Designing an Antibody Fv Against a Mesorhizobium N-Acetyltransferase

Our target is an N-acetyltransferase from an unclassified Mesorhizobium, and the sequence we work with may be one domain of it. Enzymes of this kind move an acetyl group onto an amine.

Here is the target sequence: MTLGQYGGWYVIAANRLVGFCGFKGPPDPRGLVEIGFSIAAPHQRNGYARQAVALLLARASADPIVTGVAARTLPHLEASRRVLEACGFKLSETIADDKLGVVLRYVRSLIDVLSQ

The binder is an antibody Fv, a heavy and a light variable domain, and I number each chain straight along its sequence.

Here is the starting design: VH: QVQLVQSGAEVKKPGSSVKVSCKASGGTFSRARIGWVRQAPGQGLEWMGVIAVEFGYADYPQRFQGRVTITADESTATAYMELRSLRSDDTAVYYCARNRRTPESRGGLAYWGQGTLVTVSS VL: DIQMTQSPSSLSASVGDRVTITCRASDMIYNYLNWYQHKPGEAPKLLIYSASNLHTGVPSRFSGSGSGTDFTLTINNLQPEDFATYYCQQGFTLPLSFGGGTKVEIK

The two are predicted to dock like this:
Amino acid sequence: MTLGQYGGWYVIAANRLVGFCGFKGPPDPRGLVEIGFSIAAPHQRNGYARQAVALLLARASADPIVTGVAARTLPHLEASRRVLEACGFKLSETIADDKLGVVLRYVRSLIDVLSQ
Amino acid sequence: QVQLVQSGAEVKKPGSSVKVSCKASGGTFSRARIGWVRQAPGQGLEWMGVIAVEFGYADYPQRFQGRVTITADESTATAYMELRSLRSDDTAVYYCARNRRTPESRGGLAYWGQGTLVTVSS
Amino acid sequence: DIQMTQSPSSLSASVGDRVTITCRASDMIYNYLNWYQHKPGEAPKLLIYSASNLHTGVPSRFSGSGSGTDFTLTINNLQPEDFATYYCQQGFTLPLSFGGGTKVEIK
Repeated sequence: MTLGQYGGWYVIAANRLVGFCGFKGPPDPRGLVEIGFSIAAPHQRNGYARQAVALLLARASADPIVTGVAARTLPHLEASRRVLEACGFKLSETIADDKLGVVLRYVRSLIDVLSQ
Repeated sequence: QVQLVQSGAEVKKPGSSVKVSCKASGGTFSRARIGWVRQAPGQGLEWMGVIAVEFGYADYPQRFQGRVTITADESTATAYMELRSLRSDDTAVYYCARNRRTPESRGGLAYWGQGTLVTVSS
Repeated sequence: DIQMTQSPSSLSASVGDRVTITCRASDMIYNYLNWYQHKPGEAPKLLIYSASNLHTGVPSRFSGSGSGTDFTLTINNLQPEDFATYYCQQGFTLPLSFGGGTKVEIK
């Protein structure tokens, strides 16, 4: 039951496949869940990616064991970085990858912080 | 300090609805997850659902789908639970509850409202 | 949905006793199991979160153990104020769910 909650979706616009998005797996031990999204080049800059990320955030925000959402991208993928930043993600770490080189990991916290 | 203050007791007729409020203070309401739990006389605690306030995302057990709506108003820091088509077995004390999540401490409903008695009788 | 089975439904014990209450989940919940104390006329109180962590202000005579599907709440040196009903609750997946409760009565 719980593994079925973390999957992927195709992004369909005007009866055409324009991309996909989803959770890459269940939350890790710290409660971070990884997401992915990809919008085909002809359909980019139409707000689809931002809408997809917002829906994934909404679903993650209700999950009792999730404390945050993580996403990976590459430094040169400026559109992806702008989508993540617009959705409240912040750069958390830089990862060295044998095949991809530098990989950026962005995190959006969902922690409920008490104020006094 | 986090506090949850609920609306007062209500007496309702079968077939009507009730809307219980839960005013939150302390913490950042937009980051809150407000859950609802009830206890009928002689029964255990029963989960009714939750809202993630910032995103307006609510989740309900299947048995309450279609009958319950949980909402939140950020401007007043108040969550609401509306239960429709009331039956006599909906007589219960209704609680709102909130947890605080941190990387070190997840889960657990640490903060509870005082409870609201809803009596459904003809 | 995950069902929580709690045992026993009630027990009687004397002040000073060690009592144990068990809770079983119908599916894997890892360590996402919470325990609550509930007294008539009061809201439930969180005792233990994440199977074994004492909530702030809870006496050290309370402890929790277990992981996966089988969990235990232990009360050492039972005190008169411990007369209450105790509930386990899985916090792993929506919808959340509670065990049926264990009423602890002091002899």

Everything I say about binding comes from computed structures and computed comparisons; nothing has been measured at the bench.

Let's look at how the starting design is modelled to sit. The heavy chain does most of the work. In CDR-H2, Phe55 packs on target Leu57, Ala58, Ser61 and Leu110, Tyr57 packs on Ala58, Arg59 and Ala62, and Glu54 forms a salt bridge with target Arg108. In CDR-H3, Arg98 pairs with target Asp112, while Arg101 and Arg106 hydrogen-bond to the target's backbone. The light chain adds Tyr32 and Phe92 against target Ile65, and Leu94 and Leu96 against Pro64. We compare each candidate with the best design so far, and its mutations are carried forward only if it is predicted to do better.

The first candidate is heavy Arg101 to Lys, in CDR-H3. The arginine hydrogen-bonds to the backbone of target Asp63 and Val66 and packs on Pro64. The likely effect of this mutation is that predicted binding gets stronger, so Lys101 is carried forward. The lysine keeps both of those hydrogen bonds, adds one to the backbone of Ser61, and packs on Val66 and Thr67. Its own backbone also bonds with that of Asp112. Perhaps the slimmer side chain, still positively charged, simply fits better here.

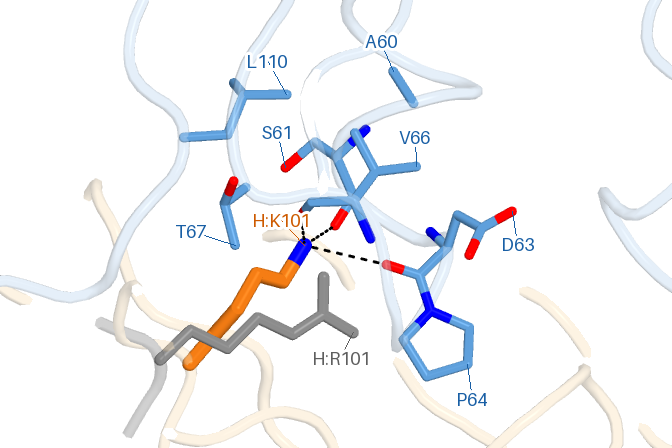
Heavy Arg101 to Lys, with the old side chain in gray, the new one in orange, and target residues including Ser61, Asp63, Pro64 and Val66 in blue. Only one of the repeated predictions is pictured each time, with dashes for its possible hydrogen bonds; the text counts only contacts that most of the models share.

Next, three mutations together: heavy Arg31 to Trp, heavy Thr102 to Leu and light Leu94 to Val. Arg31, in CDR-H1, hydrogen-bonds to Ser109 and to the backbone of Ser109 and Ile111. Thr102, in CDR-H3, lightly touches Thr67 and Ile111, and Leu94, in CDR-L3, packs on Ala62 and Pro64. This triple variant is predicted to engage the target far less strongly than the best design so far, so we leave it behind. The model finds no reliable placement for the variant, so we can't read new contacts or say which mutation does the damage. Tryptophan does give up arginine's charge and most of its hydrogen-bonding capacity, which may be part of it.

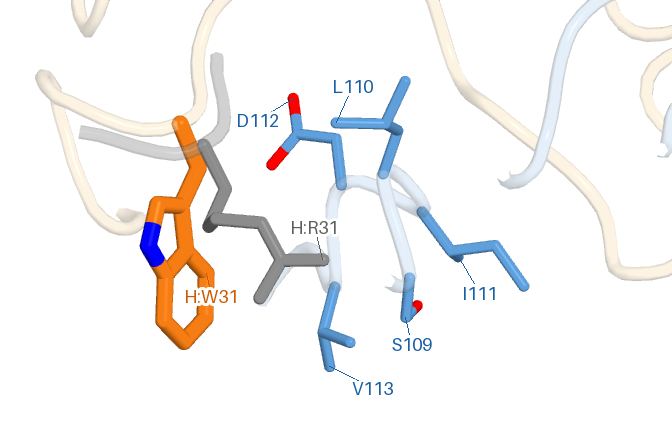
Heavy Arg31 to Trp, with target Ser109, Leu110, Ile111, Asp112 and Val113.

Now heavy Arg31 to Asp, together with light Phe92 to Tyr. Arg31 has the hydrogen bonds we just saw, and in the starting model it also lies near target Arg108, a like charge. Phe92, in CDR-L3, packs on Ile65. What this pair does, basically, is boost predicted binding, and both mutations are carried forward. Asp31 only grazes Ile111, Asp112 and Val113, while Tyr92 still packs on Ile65. Heavy Arg33 picks up a hydrogen bond to Ser61. Taking a positive charge away from Arg108 may help, but the two mutations arrive together and we can't divide the credit.

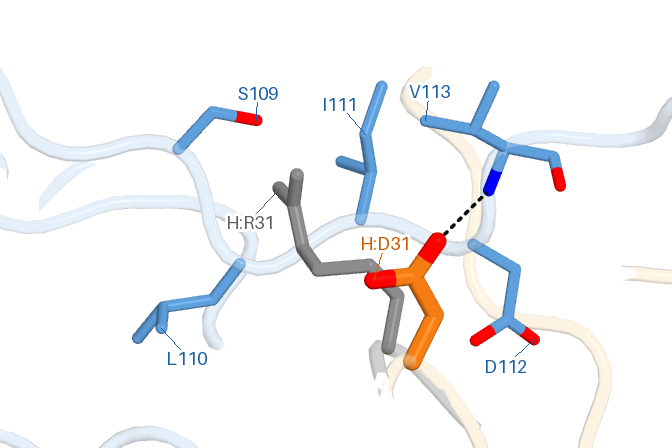
Heavy Arg31 to Asp, with target Ser109, Leu110, Ile111, Asp112 and Val113.

The next candidate combines heavy Lys101 to Glu, heavy Thr102 to Ser and light Tyr32 to Met. Lys101 holds the backbone of Ser61, Asp63 and Val66, Thr102 makes light contact with Thr67, Ile111 and Asp112, and Tyr32, in CDR-L1, packs on Ile65. If you make these three mutations, predicted binding goes down, and by a lot. The best design so far stands. Again there is no dependable pose to inspect. One suspicion is charge: glutamate would put a negative group where lysine sits near target Asp63 and Asp112.

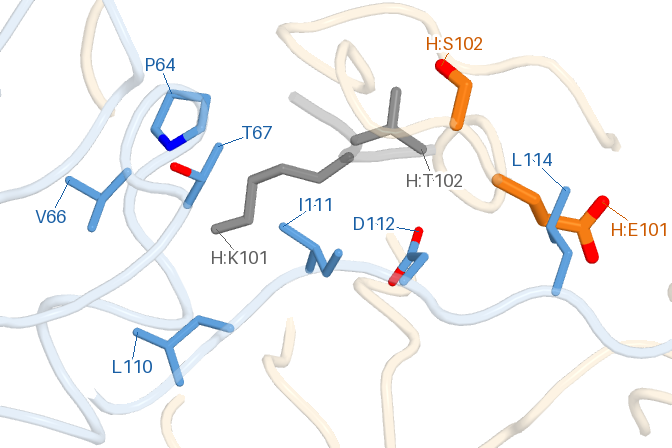
Heavy Lys101 to Glu and Thr102 to Ser, laid onto the earlier design's pose, with target residues including Pro64, Val66, Ile111 and Asp112.

Turn to heavy Arg106 to Phe, paired with light Thr93 to Ile. Arg106, in CDR-H3, hydrogen-bonds to the backbone of Pro29, Arg30 and Ile65 and packs on Ile65 and Thr67. Thr93, in CDR-L3, brushes Pro64. Applied to this binder, the pair is predicted to be strongly detrimental to binding, and it is dropped. Phe106 still packs on Ile65 and Thr67, and Ile93 packs on target Thr2. What disappears is the set of hydrogen bonds, which a phenylalanine side chain cannot make, and that is a plausible reason for the loss.

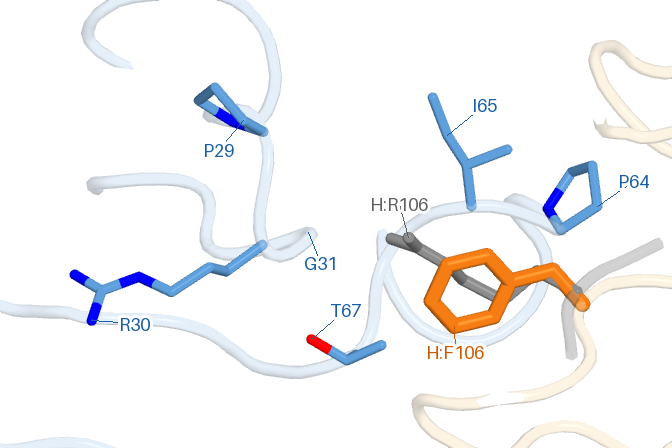
Heavy Arg106 to Phe, with target Pro29, Arg30, Gly31, Pro64, Ile65 and Thr67.

Here is a single mutation, light Tyr32 to Asn. The tyrosine packs on target Ile65. The likely effect is that predicted binding gets weaker, clearly though not drastically, so Tyr32 stays. Asn32 hardly reaches Ile65, even as heavy Lys101 gains packing on Thr67. A small polar side chain probably makes a poor partner for isoleucine compared with an aromatic ring.

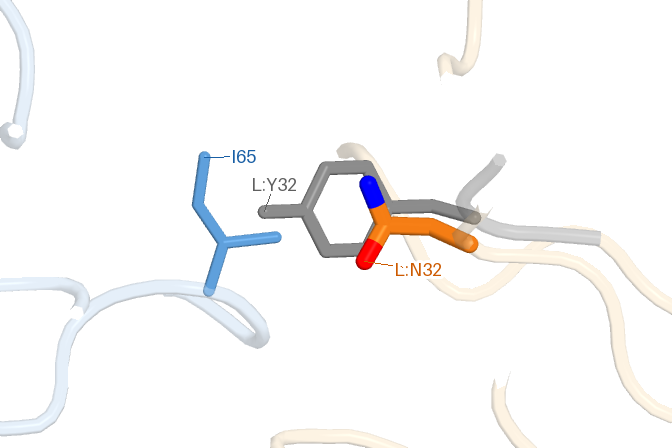
Light Tyr32 to Asn, with target Ile65.

Now heavy Gly26 to Lys, heavy Asn99 to Ile and heavy Tyr111 to Asn. Gly26, in CDR-H1, and Tyr111, in CDR-H3, have no lasting contact with the target, and Asn99, also in CDR-H3, just touches Asp112. This variant is predicted to engage the target more strongly than the best design so far, and all three mutations are carried forward. The new residues themselves touch the target no more than the old ones did. Elsewhere, heavy Thr102 now packs on Ser115, Arg100 lets go of Leu114, and Asp31 comes near Asp112, a like charge. These contacts don't really explain the gain, and we can't assign it to one mutation.

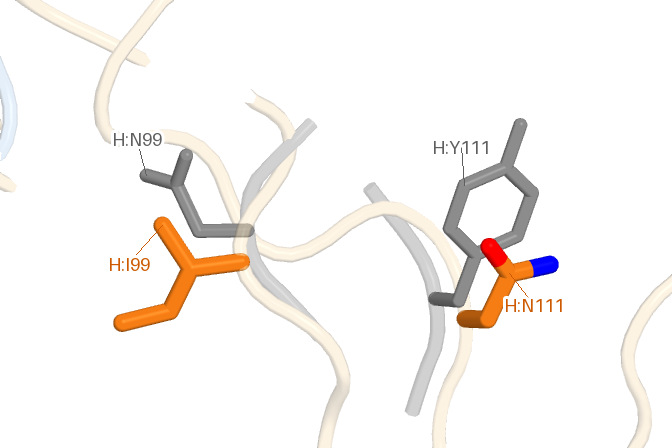
Heavy Asn99 to Ile and Tyr111 to Asn, with no target residue close enough to be drawn.

Next, light Leu96 to Val, on its own. Leu96, in CDR-L3, packs on target Pro64. What this mutation does, basically, is leave predicted binding about as it was, and without a gain we keep the leucine. Val96 loses steady contact with Pro64, so that contact probably contributes little.

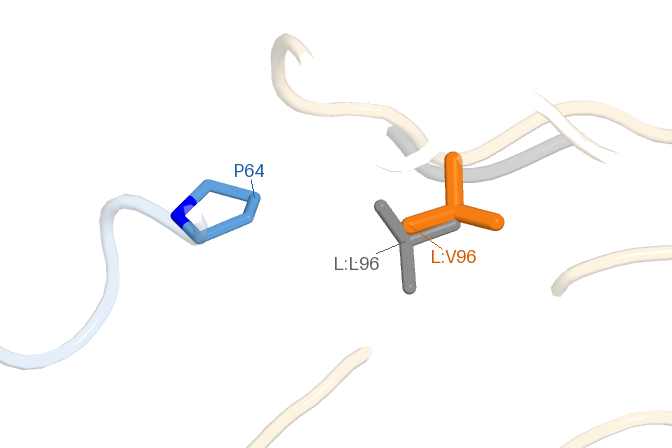
Light Leu96 to Val, with target Pro64.

The following candidate joins heavy Tyr57 to Ala, heavy Arg106 to Phe and light Thr93 to Asn. Tyr57 packs on Ala58, Arg59 and Ala62. Arg106 now hydrogen-bonds to the backbone of Ile65 and packs on Ile65 and Thr67, and Thr93 lightly touches Gln5 and Pro64. If you make these mutations, predicted binding drops sharply, and none is kept. The model has no trustworthy pose for the variant. Alanine removes the whole aromatic ring at 57, and phenylalanine removes the charge at 106; either could matter.

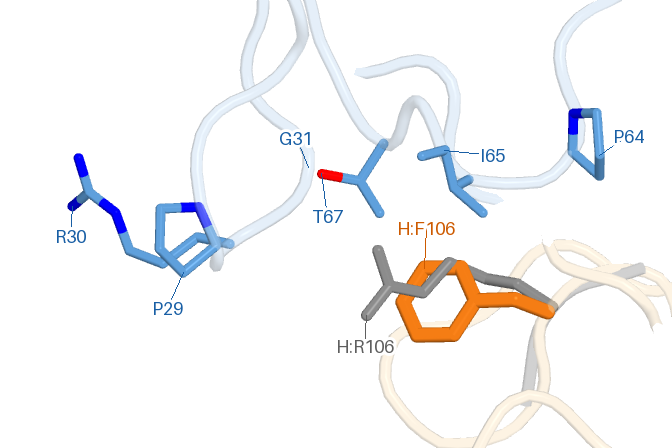
Heavy Arg106 to Phe, with target Pro29, Arg30, Gly31, Pro64, Ile65 and Thr67.

Now heavy Ala52 to Tyr with heavy Arg98 to Lys. Ala52, in CDR-H2, packs on Ser61 and Ala62, and Arg98 now makes only slight contact with Asp112. Applied to this binder, the pair is predicted to be severely detrimental, and we set it aside. No pose is settled enough to show new contacts. Since lysine keeps the positive charge at 98, the much larger side chain at 52 is the likelier problem, though nothing here isolates it.

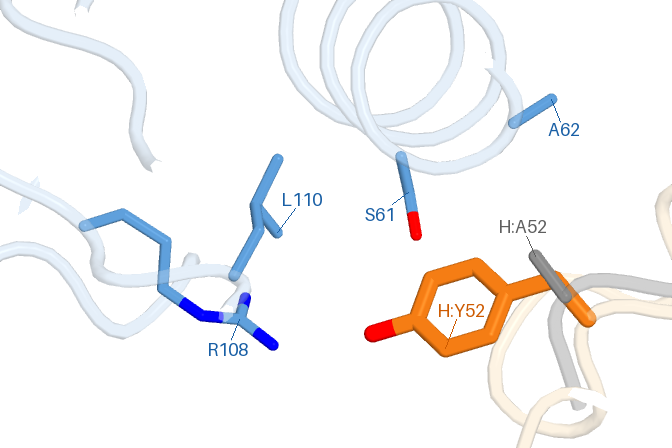
Heavy Ala52 to Tyr, with target Ser61, Ala62, Arg108 and Leu110.

Consider heavy Phe55 to Leu with heavy Arg106 to Ser. Phe55 packs on Leu57, Ala58, Ser61 and Leu110, and Arg106 has its hydrogen bond at Ile65. The likely effect is that predicted binding gets much weaker, so both originals stay. Leu55 keeps Leu57 and Ala58 but loses Ser61 and Leu110, and Ser106 scarcely touches Pro64 and Ile65. Both new side chains are smaller, which fits the lost contact, even though heavy Arg33 and Lys101 pick up some elsewhere.

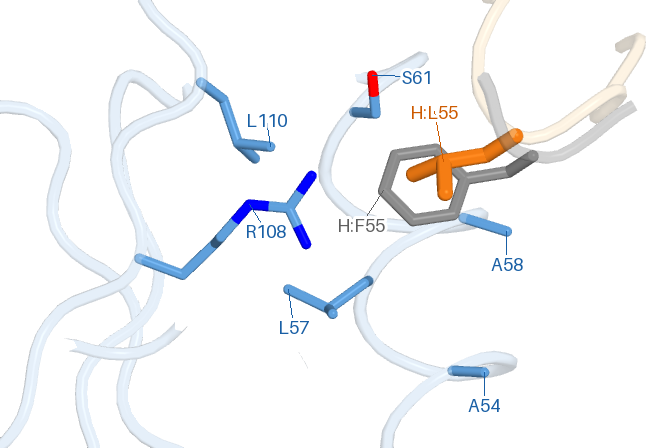
Heavy Phe55 to Leu, with target residues including Leu57, Ala58, Ser61 and Leu110.

Back to the light chain, with Tyr32 to Leu and Tyr92 to Asp. Both tyrosines pack on Ile65. This variant is predicted to engage the target less strongly than the best design so far, and it is not kept. Leu32 and Asp92 make only loose contact around Ile65. Two aromatic rings are gone, and an acid now sits near target Asp63; either could contribute.

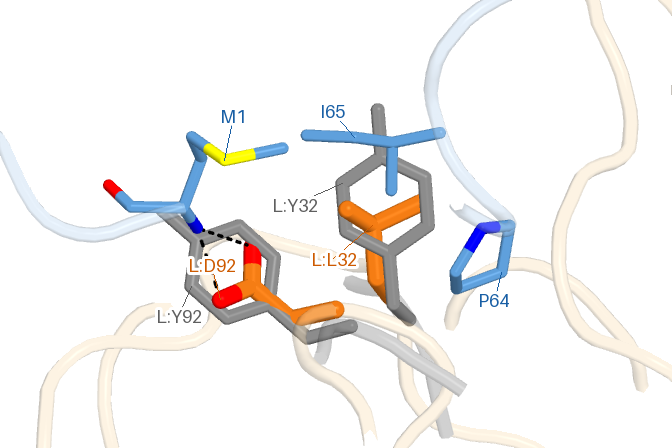
Light Tyr92 to Asp and Tyr32 to Leu, with target Met1, Pro64 and Ile65.

Then heavy Ala52 to Ile, light Tyr92 to Phe and light Leu96 to Arg. Ala52 packs on Ser61 and Ala62, Tyr92 on Ile65, and Leu96 on Pro64. What this trio does, basically, is reduce predicted binding by a wide margin, and it goes no further. With no reliable pose, the cause stays open. Bulk at 52 or a new charge at 96 are both reasonable suspects.

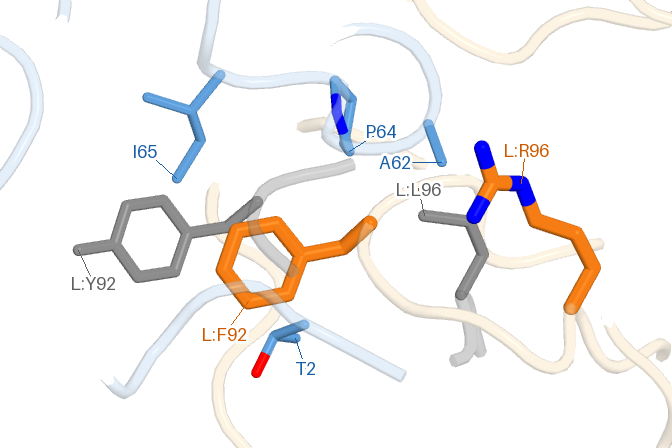
Light Tyr92 to Phe and Leu96 to Arg, with target Thr2, Ala62, Pro64 and Ile65.

And now heavy Thr102 to Ser with light Gly91 to Met. Thr102 packs on Ser115, and Gly91, in CDR-L3, slightly touches Pro64 and Ile65. If you make this pair, predicted binding goes down steeply, and the best design so far is unchanged. Ser102 leaves Ser115 for faint contact with Thr67 and Ile111, while Met91 packs on Pro64. Heavy Arg33 also loses a salt bridge with Asp112. Swapping glycine for a bulky methionine may disturb the fit, but the pair can't be separated.

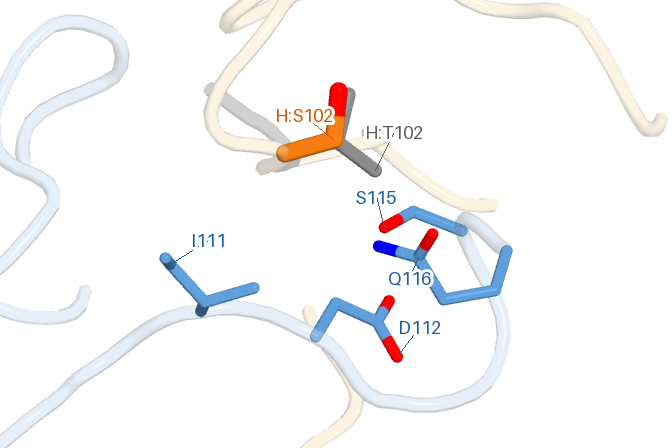
Heavy Thr102 to Ser, with target Ile111, Asp112, Ser115 and Gln116.

That was the last candidate. The overall best is the one that brought in Lys26, Ile99 and Asn111 on the heavy chain, on top of heavy Lys101 and Asp31 and light Tyr92. It is predicted to bind far better than the starting design.

Its full sequence is: VH: QVQLVQSGAEVKKPGSSVKVSCKASKGTFSDARIGWVRQAPGQGLEWMGVIAVEFGYADYPQRFQGRVTITADESTATAYMELRSLRSDDTAVYYCARIRKTPESRGGLANWGQGTLVTVSS VL: DIQMTQSPSSLSASVGDRVTITCRASDMIYNYLNWYQHKPGEAPKLLIYSASNLHTGVPSRFSGSGSGTDFTLTINNLQPEDFATYYCQQGYTLPLSFGGGTKVEIK

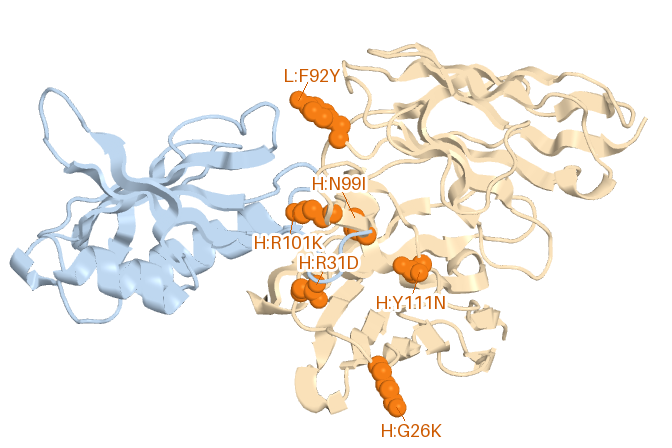
The whole complex, target in pale blue and binder in pale orange, with the side chains that differ from the starting design as orange spheres.

So what does this target want from a binder? The predictions favor a heavy chain that fills the patch around Leu57, Ala58, Ser61 and Ala62 with aromatic rings at 55 and 57 and a small residue at 52. Every change at those positions came with a large predicted loss, but always alongside other mutations. At heavy 101, keep a positive charge, with lysine favored over arginine; glutamate appeared only in a failing combination. At heavy 106, keep arginine, which pairs hydrogen bonds with packing near Ile65. Phenylalanine and serine there both came with large losses, again in company. At heavy 31, aspartate looks acceptable beside Arg108, though its own share of the gain is unproven. Heavy Thr102 is worth keeping, with the same caution. Glu54 and Arg33 form salt bridges with Arg108 and Asp112 in the best model, but neither was ever varied.

On the light chain, keep tyrosine at 32 against Ile65; asparagine alone weakens predicted binding. An aromatic at 92 seems sensible, while aspartate there is suspect. Position 96 tolerates leucine or valine. Above all, be wary of added bulk at tight spots, acids near Asp63 and Asp112, and trading away arginines that hold the target's backbone.